The target is a glutathione S-transferase C-terminal domain-containing protein from an unclassified Nostoc, possibly just one domain of it.

Target sequence: MNTMNTKPVKLNQLSTLSTTRTRGLGRLAHDCQAILSTIFKNLIDSLDYWETILSKQRYLCGNQLTQADICLFTTLYCFDSVYYVLFKCNLRRILDYPNLWNYLKDLYQHPGFKVTCNLDYTKRAYYMSMTEINPNRIVPKGPIVDFDEIHDRVRL

Its site is built from helices and adjoining loops, and mixes hydrophobic side chains with threonines and tyrosines that can form hydrogen bonds. The binder is a 63-residue minibinder.

Starting sequence: MRVDLDELGVTDPEDREIRREAERYARELARRFPDPALSFPQRFQFVLIQLYLRRPGRRIYFR

Folding the sequences together gives this model.
């Protein structure tokens, strides 16, 4: 029993080129849901695993950016600012994981990612709507994060 | 949930069109595949990043 390693989610079977408008809304929506559900089912228990993978390769599936990275980005981007506080996932910040933190910065600084990001709007969307666990609709002012900091991912 | 493009300060017509398309897909994703662990902001951002990466000259190939 020496094979304890689990592989990252394999997203190379999904093609953004084959999900054109002619295939309709359902295919793109389905692919998004499947990817997000897979990542989220084990996120808290998986941070150490992803940290180890990302210490060895630039992206989740190797040396090329894939849909797996896009899915993980949407979670990591919100983790320290939303999930840590709102869902009490407070064991360790993404900021405190060297490889996950630098990976998050690397993706953020990619032109197609940064343009999609508005942290203040995202925080309000979560904190104002989750009234069962945040009934006072308080939006925390922190943490102070700088996604434009230099990262070290080019070495990989 | 609704995305307010004016609140976000999005004025470019192409950017507004892309974001409206992403909102439609994200709402459909939430409707077809409800999951309380998945949020609308995540669904929206996932679709939005993919749409921006598809723009001419900025493609990512998946296998």
């Amino acid at each position: 029993m020496n094979t304890m390693n689990t592989k990252p989610v394999k997203l190379n079977q999904l093609s953004t080129l084959s999900t054109t408008r002619t295939r309709g809304l359902g295919r793109l929506a389905h692919d998004c849901q499947a990817i997000l559900s897979t990542i989220f089912k084990n996120l808290i228990d998986s941070l150490d695993y992803w940290e180890t993978i990302l210490s060895k390769q630039r992206y989740l599936c190797g040396n090329q950016l894939t849909q797996a990275d896009i899915c993980l980005f949407t979670t990591l981007y919100c983790f320290d600012s939303v999930y840590y506080v709102l869902f009490k996932c407070n064991l360790r910040r993404i900021l405190d994981y060297p490889n996950l933190w630098n990976y998050l910065k690397d993706l953020y600084q990619h032109p197609g990612f940064k343009v999609t990001c508005n942290l203040d709007y995202t925080k309000r969307a979560y904190y104002m709507s989750m009234t069962e666990i945040n009934p006072n609709r308080i939006v925390p002012k922190g943490p102070i994060v700088d996604f434009d900091e230099i990262h070290d991912r080019v070495r990989l | 949930m609704r995305v307010d493009l004016d609140e976000l300060g999005v004025t470019d017509p192409e950017d507004r069109e892309i974001r409206r398309e992403a909102e439609r897909y994200a709402r459909e994703l939430a409707r077809r595949f409800p999951d309380p662990a998945l949020s609308f902001p995540q669904r929206f951002q996932f679709v939005l990043i993919q749409l921006y990466l598809r723009r001419p000259g900025r493609r990512i190939y998946f296998r």

At the start, the binder's second helix lies against target Ile70, Phe73, Thr74, Phe113 and Thr116, while its N-terminal loop meets target Tyr121. All structures and outcomes here are computed, not measured. Each design makes substitutions in the parent, the best binder so far, and is compared with it.

Problem: Does the binder attach better after Leu8 to Ala, Leu48 to His, Leu53 to Gly and Arg54 to Phe?

Solution: No, it is predicted to attach far less well, and the parent stays. In the parent, Leu8 touches target Asn118 and Tyr121, Leu48 meets target Thr116, Leu53 covers target Ile70 and Phe113, and Arg54 grazes target Thr19. The design cannot be placed reliably. Losing three leucines probably costs hydrophobic packing, and glycine may loosen the helix.

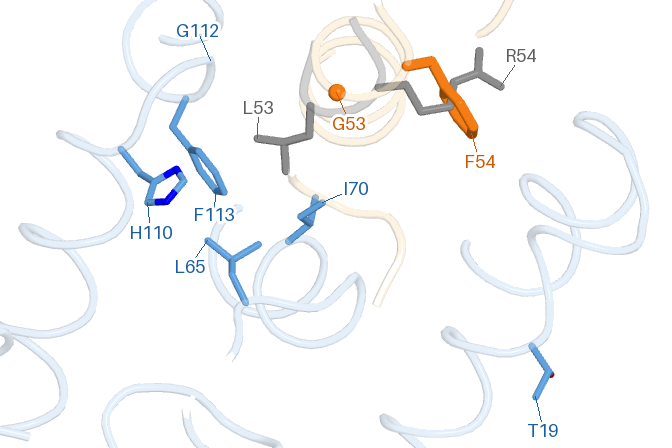
Arg54 to Phe and Leu53 to Gly near target Thr19, Ile70 and Phe113, with old side chains gray, new ones orange and target residues blue. Only one of the repeated predictions is pictured each time, with dashes for its possible hydrogen bonds; the discussion ignores those that don't recur across predictions.

Problem: Do Arg32 to Glu, Leu38 to Phe, Gln45 to Phe and Arg58 to Trp strengthen the binder's hold?

Solution: No, predicted binding gets weaker. Phe45 gains packing against target Phe73, Tyr77 and Cys117 but lacks glutamine's hydrogen bond to target Thr116. Phe38 trades target Gln33 and Phe40 for Cys32, Trp58 rests on target Pro111 and Gly112, and position 32 stays unengaged. The added aromatic surface does not pay off overall.

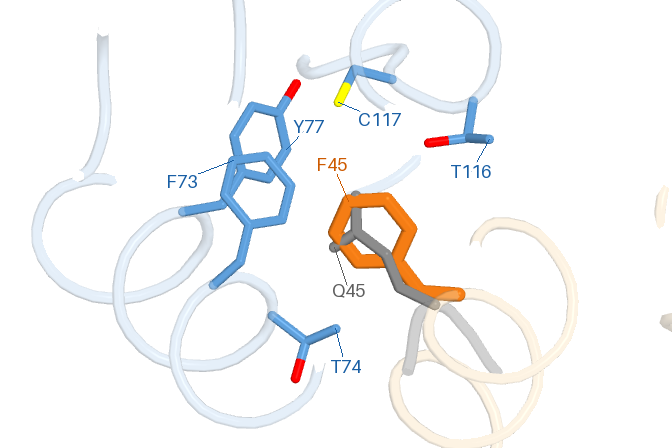
Gln45 to Phe beside target Phe73, Thr74, Tyr77 and Thr116.

Problem: Is the binder improved by Arg2 to Lys and Asp4 to Asn?

Solution: It appears not; modelled binding worsens. The backbone hydrogen bond to target Tyr121 moves from binder position 4 to 2, and binder Met1 replaces Glu7 against that tyrosine. Even conservative substitutions seem able to rearrange this loop.

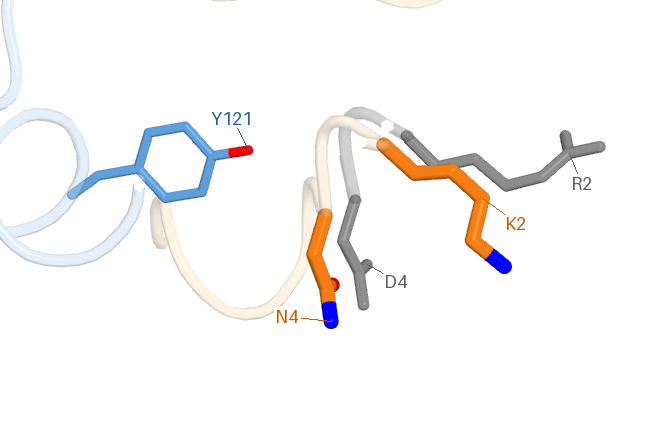
Arg2 to Lys and Asp4 to Asn beside target Tyr121.

Problem: Is Gln42 to Tyr harmful or helpful?

Solution: Neither, by prediction, so it is not kept. On the second helix, Gln42 hydrogen-bonds to target Thr75 and Tyr83. Tyrosine keeps the first bond, swaps the second for one to the backbone of target Cys71, and touches target Leu36 instead of Phe40. Gains and losses may cancel.

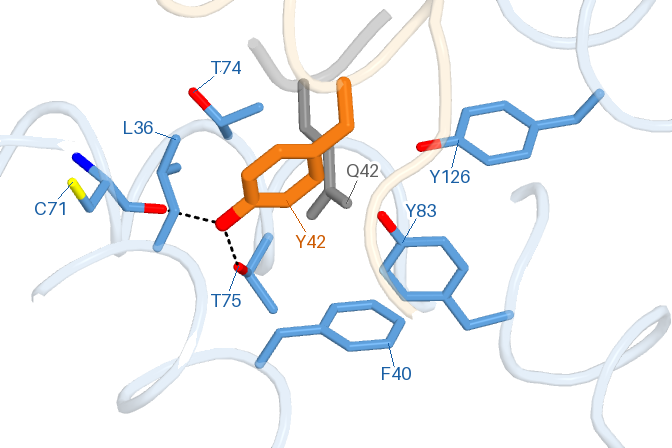
Gln42 to Tyr among target Leu36, Cys71, Thr75 and Tyr83.

Problem: After Gln45 to Asp and Arg58 to Gln, does the binder attach better?

Solution: No, computed attachment is far poorer, with no dependable bound structure. The parent's Gln45 lies against target Thr74 and hydrogen-bonds to Thr116, whereas its Arg58 only brushes target Pro111. A shorter, charged side chain in the middle of the interface is the likelier culprit, though the pair is not separated.

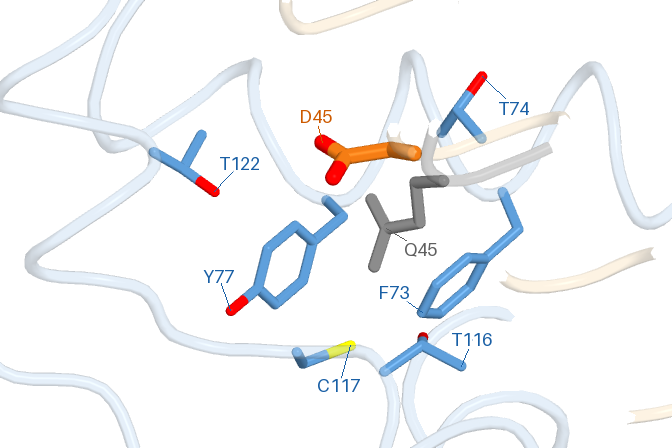
Gln45 to Asp near target Thr74, Tyr77 and Thr116.

Problem: Do Glu7 to Trp, Tyr25 to Val, Pro41 to Leu and Ile49 to Ser strengthen binding?

Solution: No, binding is predicted to be much weaker, and the binder's placement is uncertain. In the parent, Glu7 forms a salt bridge with target Arg124, Tyr25 touches target Leu25, and Pro41 meets target Tyr126. Ile49 sits among target Ile70, Phe73, Phe113 and Thr116, a largely hydrophobic patch that small, polar serine probably fills poorly.

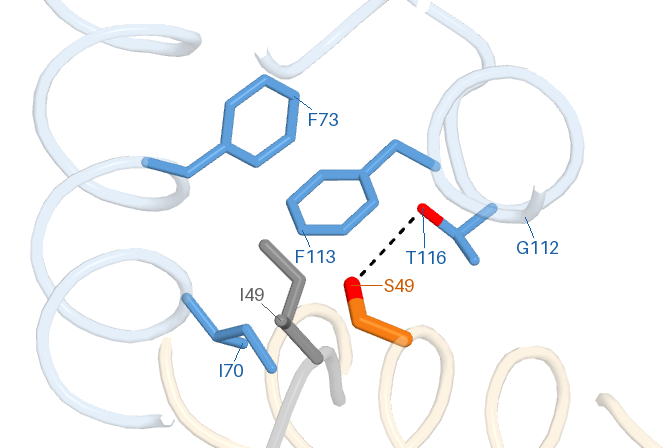
Ile49 to Ser among target Ile70, Phe73, Phe113 and Thr116.

Problem: Is the binder improved by Phe46 to Tyr?

Solution: It appears not; the prediction hardly changes. The ring keeps its contacts with target Cys32, Ile70 and Cys71, adding target Leu28 and a hydrogen bond to Gln67. Binder Leu38 and Gln42 both leave target Phe40, which may offset the gain.

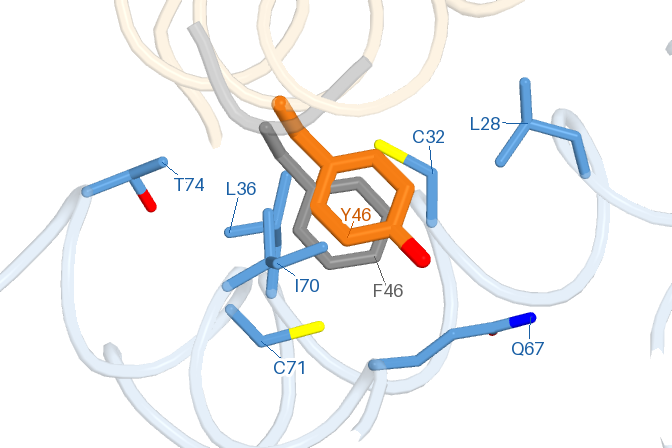
Phe46 to Tyr near target Leu28, Cys32, Gln67 and Ile70.

Problem: Are Val3 to Phe and Ile49 to Arg harmful or helpful?

Solution: Very harmful, by prediction, and no trustworthy complex emerges. Val3 only skims target Tyr121, so suspicion falls on position 49, where arginine would bring a charge to the patch around target Phe73 and Phe113.

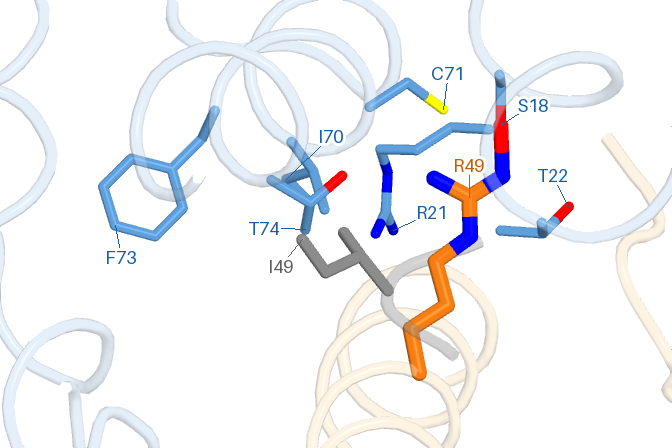
Ile49 to Arg with target Ile70, Phe73 and Thr74.

Problem: Does the binder attach better after Phe46 to Arg and Arg54 to Met?

Solution: No, it is expected to attach far less well, and its new contacts are unresolved. Arg54 is peripheral in the parent, but Phe46 lies against target Cys32, Ile70 and Cys71. Those neighbours plausibly offer little to compensate a buried charge.

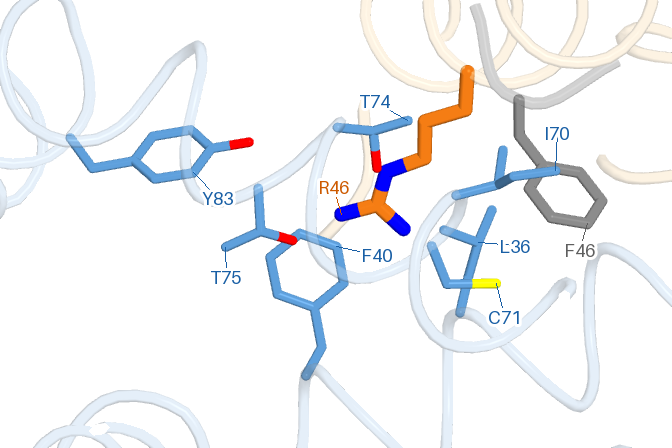
Phe46 to Arg, overlaid on the parent's pose, near target Ile70, Cys71 and Thr74.

Problem: Do Arg19 to Lys and Pro41 to Ala strengthen the hold?

Solution: No, modelled binding weakens sharply, leaving no clear binding mode. The parent's Arg19, on the first helix, hydrogen-bonds to the backbone of target Val115, and its Pro41 rests on target Tyr126. These modest contacts do not readily explain so large a loss.

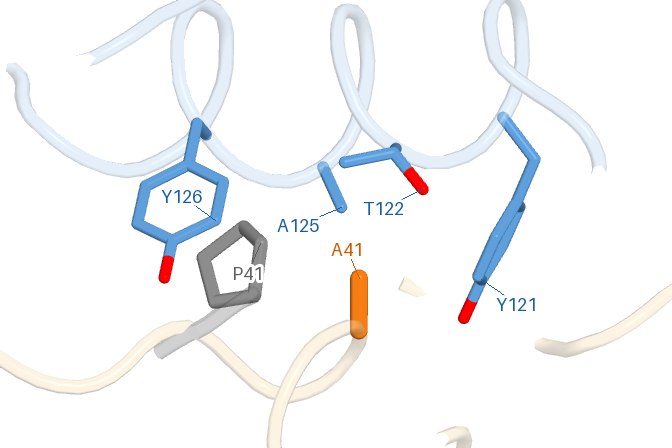
Pro41 to Ala beside target Tyr121, Thr122 and Tyr126.

Problem: Is the binder improved by Ile49 to Tyr and Leu53 to Tyr?

Solution: It appears not; predicted binding is far worse, and the binder finds no convincing position. The original residues, a helical turn apart, share target Ile70 and Phe113. Two bulky rings may not fit where these aliphatic side chains do.

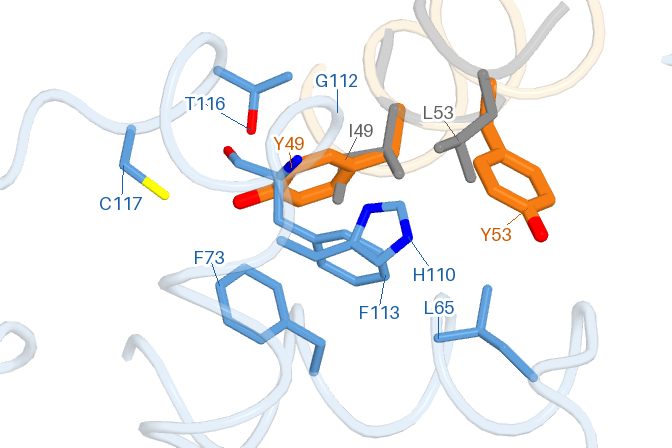
Ile49 to Tyr and Leu53 to Tyr, overlaid on the parent's pose, near target Phe73 and Phe113.

Problem: Are Asp4 to Met and Glu21 to Met harmful or helpful?

Solution: Neither, as computed. The binder shifts and loses some packing on target Phe40 and Tyr121, but position 4 keeps its hydrogen bond to that tyrosine. The bond uses the binder's backbone, so methionine can supply it too. Position 21 makes no lasting contact either way.

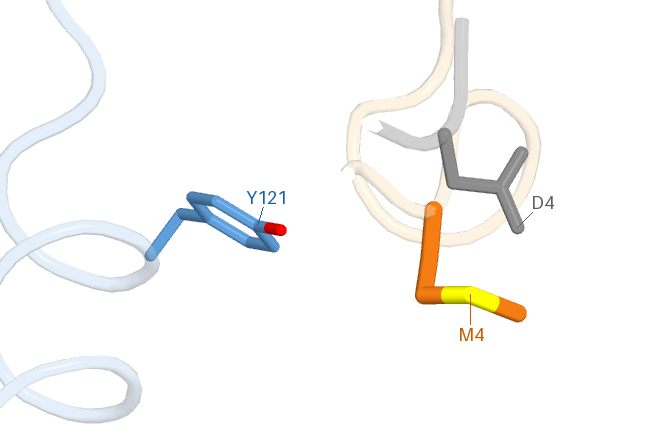
Asp4 to Met beside target Tyr121.

Problem: After Leu8 to Tyr and Arg19 to Gln, does the binder attach better?

Solution: No, it is predicted to attach less well. Tyr8 retains leucine's contacts with target Asn118 and Tyr121 and adds a hydrogen bond to the backbone of target Thr116. Gln19 loses the bond to target Val115, and binder Glu7 leaves target Tyr121. A new hydrogen bond does not guarantee a net gain.

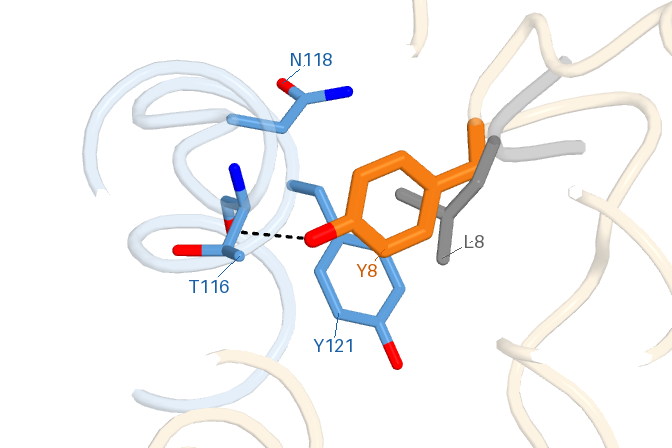
Leu8 to Tyr near target Thr116, Asn118 and Tyr121.

Problem: Does Gln45 to Ile strengthen binding?

Solution: No, computed binding gets weaker and the bound arrangement becomes uncertain. This single substitution shows that glutamine itself matters here. Branched, nonpolar isoleucine may fit less well between target Thr74 and Thr116, and its side chain cannot hydrogen-bond.

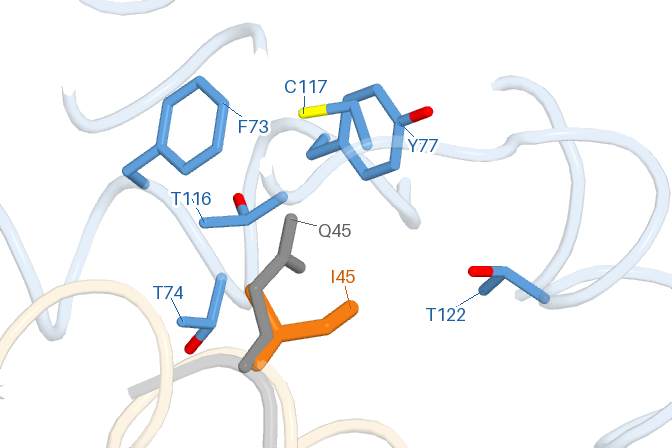
Gln45 to Ile, overlaid on the parent's pose, near target Thr74 and Thr116.

Problem: Is the binder improved by Leu38 to Pro?

Solution: It appears so; predicted binding improves, and this design becomes the parent. Leucine touches target Gln33, Leu36 and Phe40, while proline keeps only Leu36. Binder Phe33 also loses its hydrogen bond to target Gln33. The contacts do not explain the gain; proline may stiffen the loop leading into the second helix.

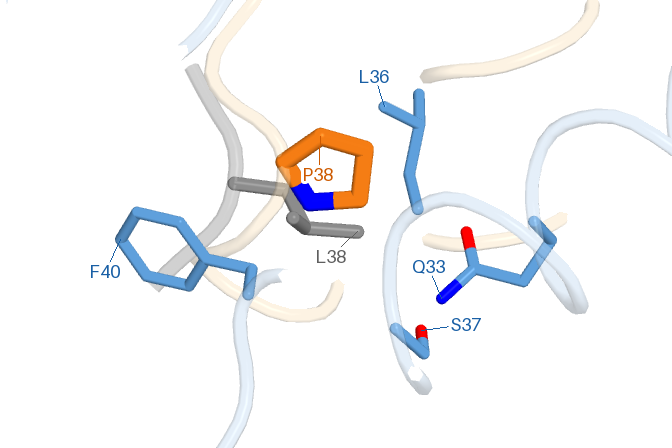
Leu38 to Pro near target Gln33, Leu36 and Phe40.

Problem: Are Arg19 to Phe, Pro41 to His, Phe46 to Gln and Pro56 to Arg harmful or helpful?

Solution: Helpful, by prediction, and all four are carried forward. His41 adds packing on target Tyr121 and a hydrogen bond to Thr122. Gln46 stays against target Ile70 and Cys71 and bonds to Thr74. Arg56 reaches target Pro111, while Phe19 gives up arginine's bond to target Val115. The binder shifts, releasing target Leu25 and Ala29. Pairing the threonines with polar partners may help, but no substitution can be credited alone.

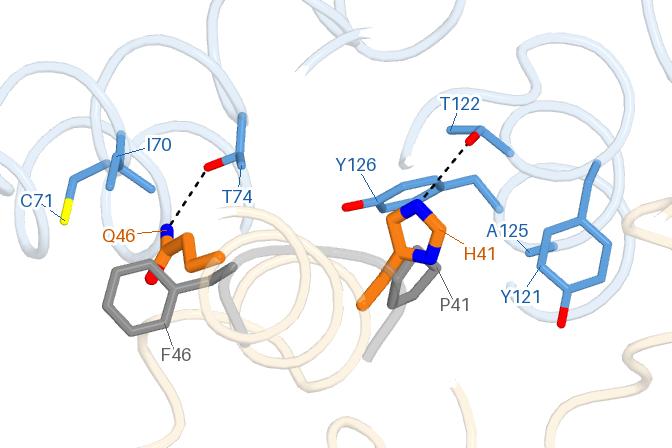
Phe46 to Gln and Pro41 to His with target Ile70, Thr74, Thr122 and Tyr126.

Problem: Does the binder attach better after Ala37 to Leu and Leu48 to Ala?

Solution: Yes, modelled attachment is better, giving a new parent. Ala37 touches target Thr19; with the binder repositioned, Leu37 meets target Ile39, Tyr83 and Phe87. Ala48 keeps little of leucine's contact with target Thr116, and binder Gln45 loses its bond there. The loop's new hydrophobic packing may outweigh these losses.

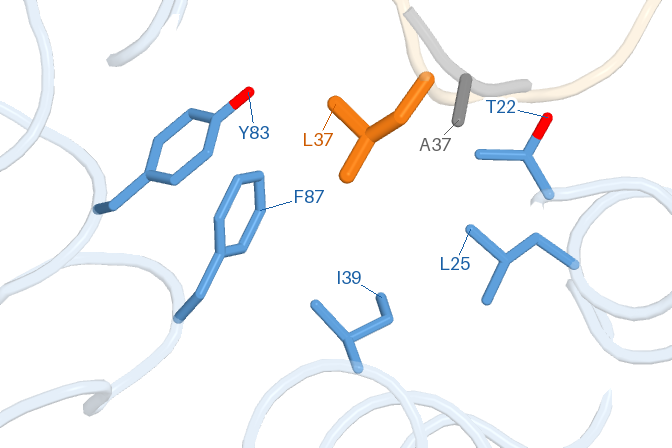
Ala37 to Leu, with the earlier binder overlaid on the new pose, near target Ile39, Tyr83 and Phe87.

Problem: Do Tyr52 to Ala and Tyr61 to Phe strengthen the hold?

Solution: Yes, predicted binding strengthens, and both are kept. Ala52 retains target Gly112 but releases Val115. Phe61 keeps tyrosine's packing on target Gln64 and backbone pairing with Leu65, and adds a backbone bond to target Gln67. Binder Gln45, Leu53 and Arg56 regain contacts with target Thr116, Phe113 and Pro111, respectively. Smaller side chains may let the binder settle differently.

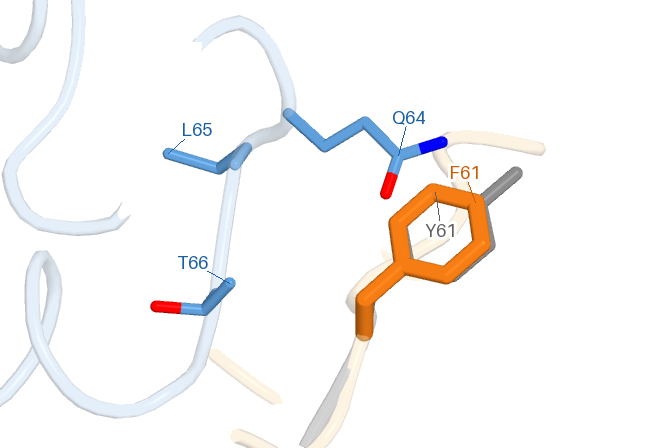
Tyr61 to Phe beside target Gln64, Leu65 and Thr66.

Problem: Is the binder improved by Asp4 to Tyr and Phe61 to Gln?

Solution: It appears not; computed binding is about the same, and the parent stays. Tyr4 preserves the backbone bond to target Tyr121. Gln61 keeps the bond to target Gln67 but leaves Gln64 and Leu65. Binder Ile60 gains packing on target Leu65 and Gln67, perhaps compensating.

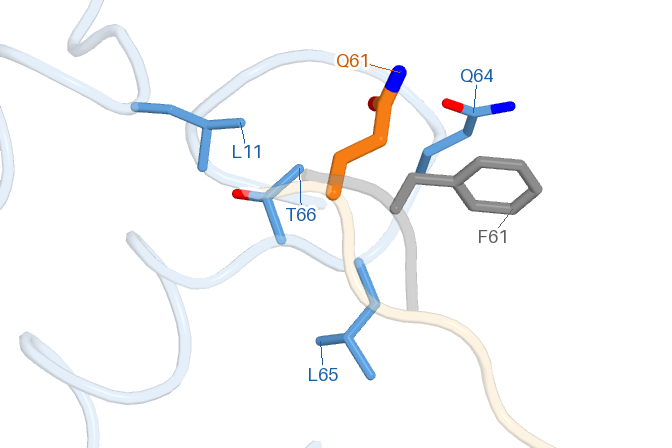
Phe61 to Gln near target Gln64, Leu65 and Thr66.

The best design carries Arg19 to Phe, Ala37 to Leu, Leu38 to Pro, Pro41 to His, Phe46 to Gln, Leu48 to Ala, Tyr52 to Ala, Pro56 to Arg and Tyr61 to Phe. It is predicted to bind far better than the start, with a confidently modelled interface.

Final sequence: MRVDLDELGVTDPEDREIFREAERYARELARRFPDPLPSFHQRFQQVAIQLALRRRGRRIFFR

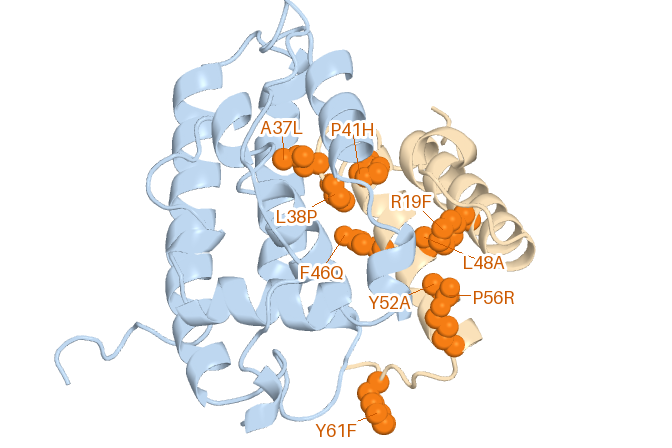
The whole final complex, with the target pale blue, the binder pale orange and side chains that differ from the start as orange spheres.

The predictions favor a second helix that pairs aliphatic packing with polar contacts. Binder Ile49 and Leu53 cover the patch formed by target Ile70, Phe73 and Phe113. Binder His41, Gln42, Gln45 and Gln46 hydrogen-bond to target Thr122, Thr75, Thr116 and Thr74, respectively. Glutamine is preferred at 45, while 42 tolerates tyrosine.

Around this core, they favor proline at binder position 38 and, on evidence from combined substitutions, leucine at 37 and alanine at 48 and 52. Positions 4 and 61 bond through their backbones and accept several side chains. The choices to avoid, mostly inferred from combinations, are charge at 45, 46 or 49, nonpolar replacements for Gln45, and very small or bulky aromatic side chains at 49 and 53.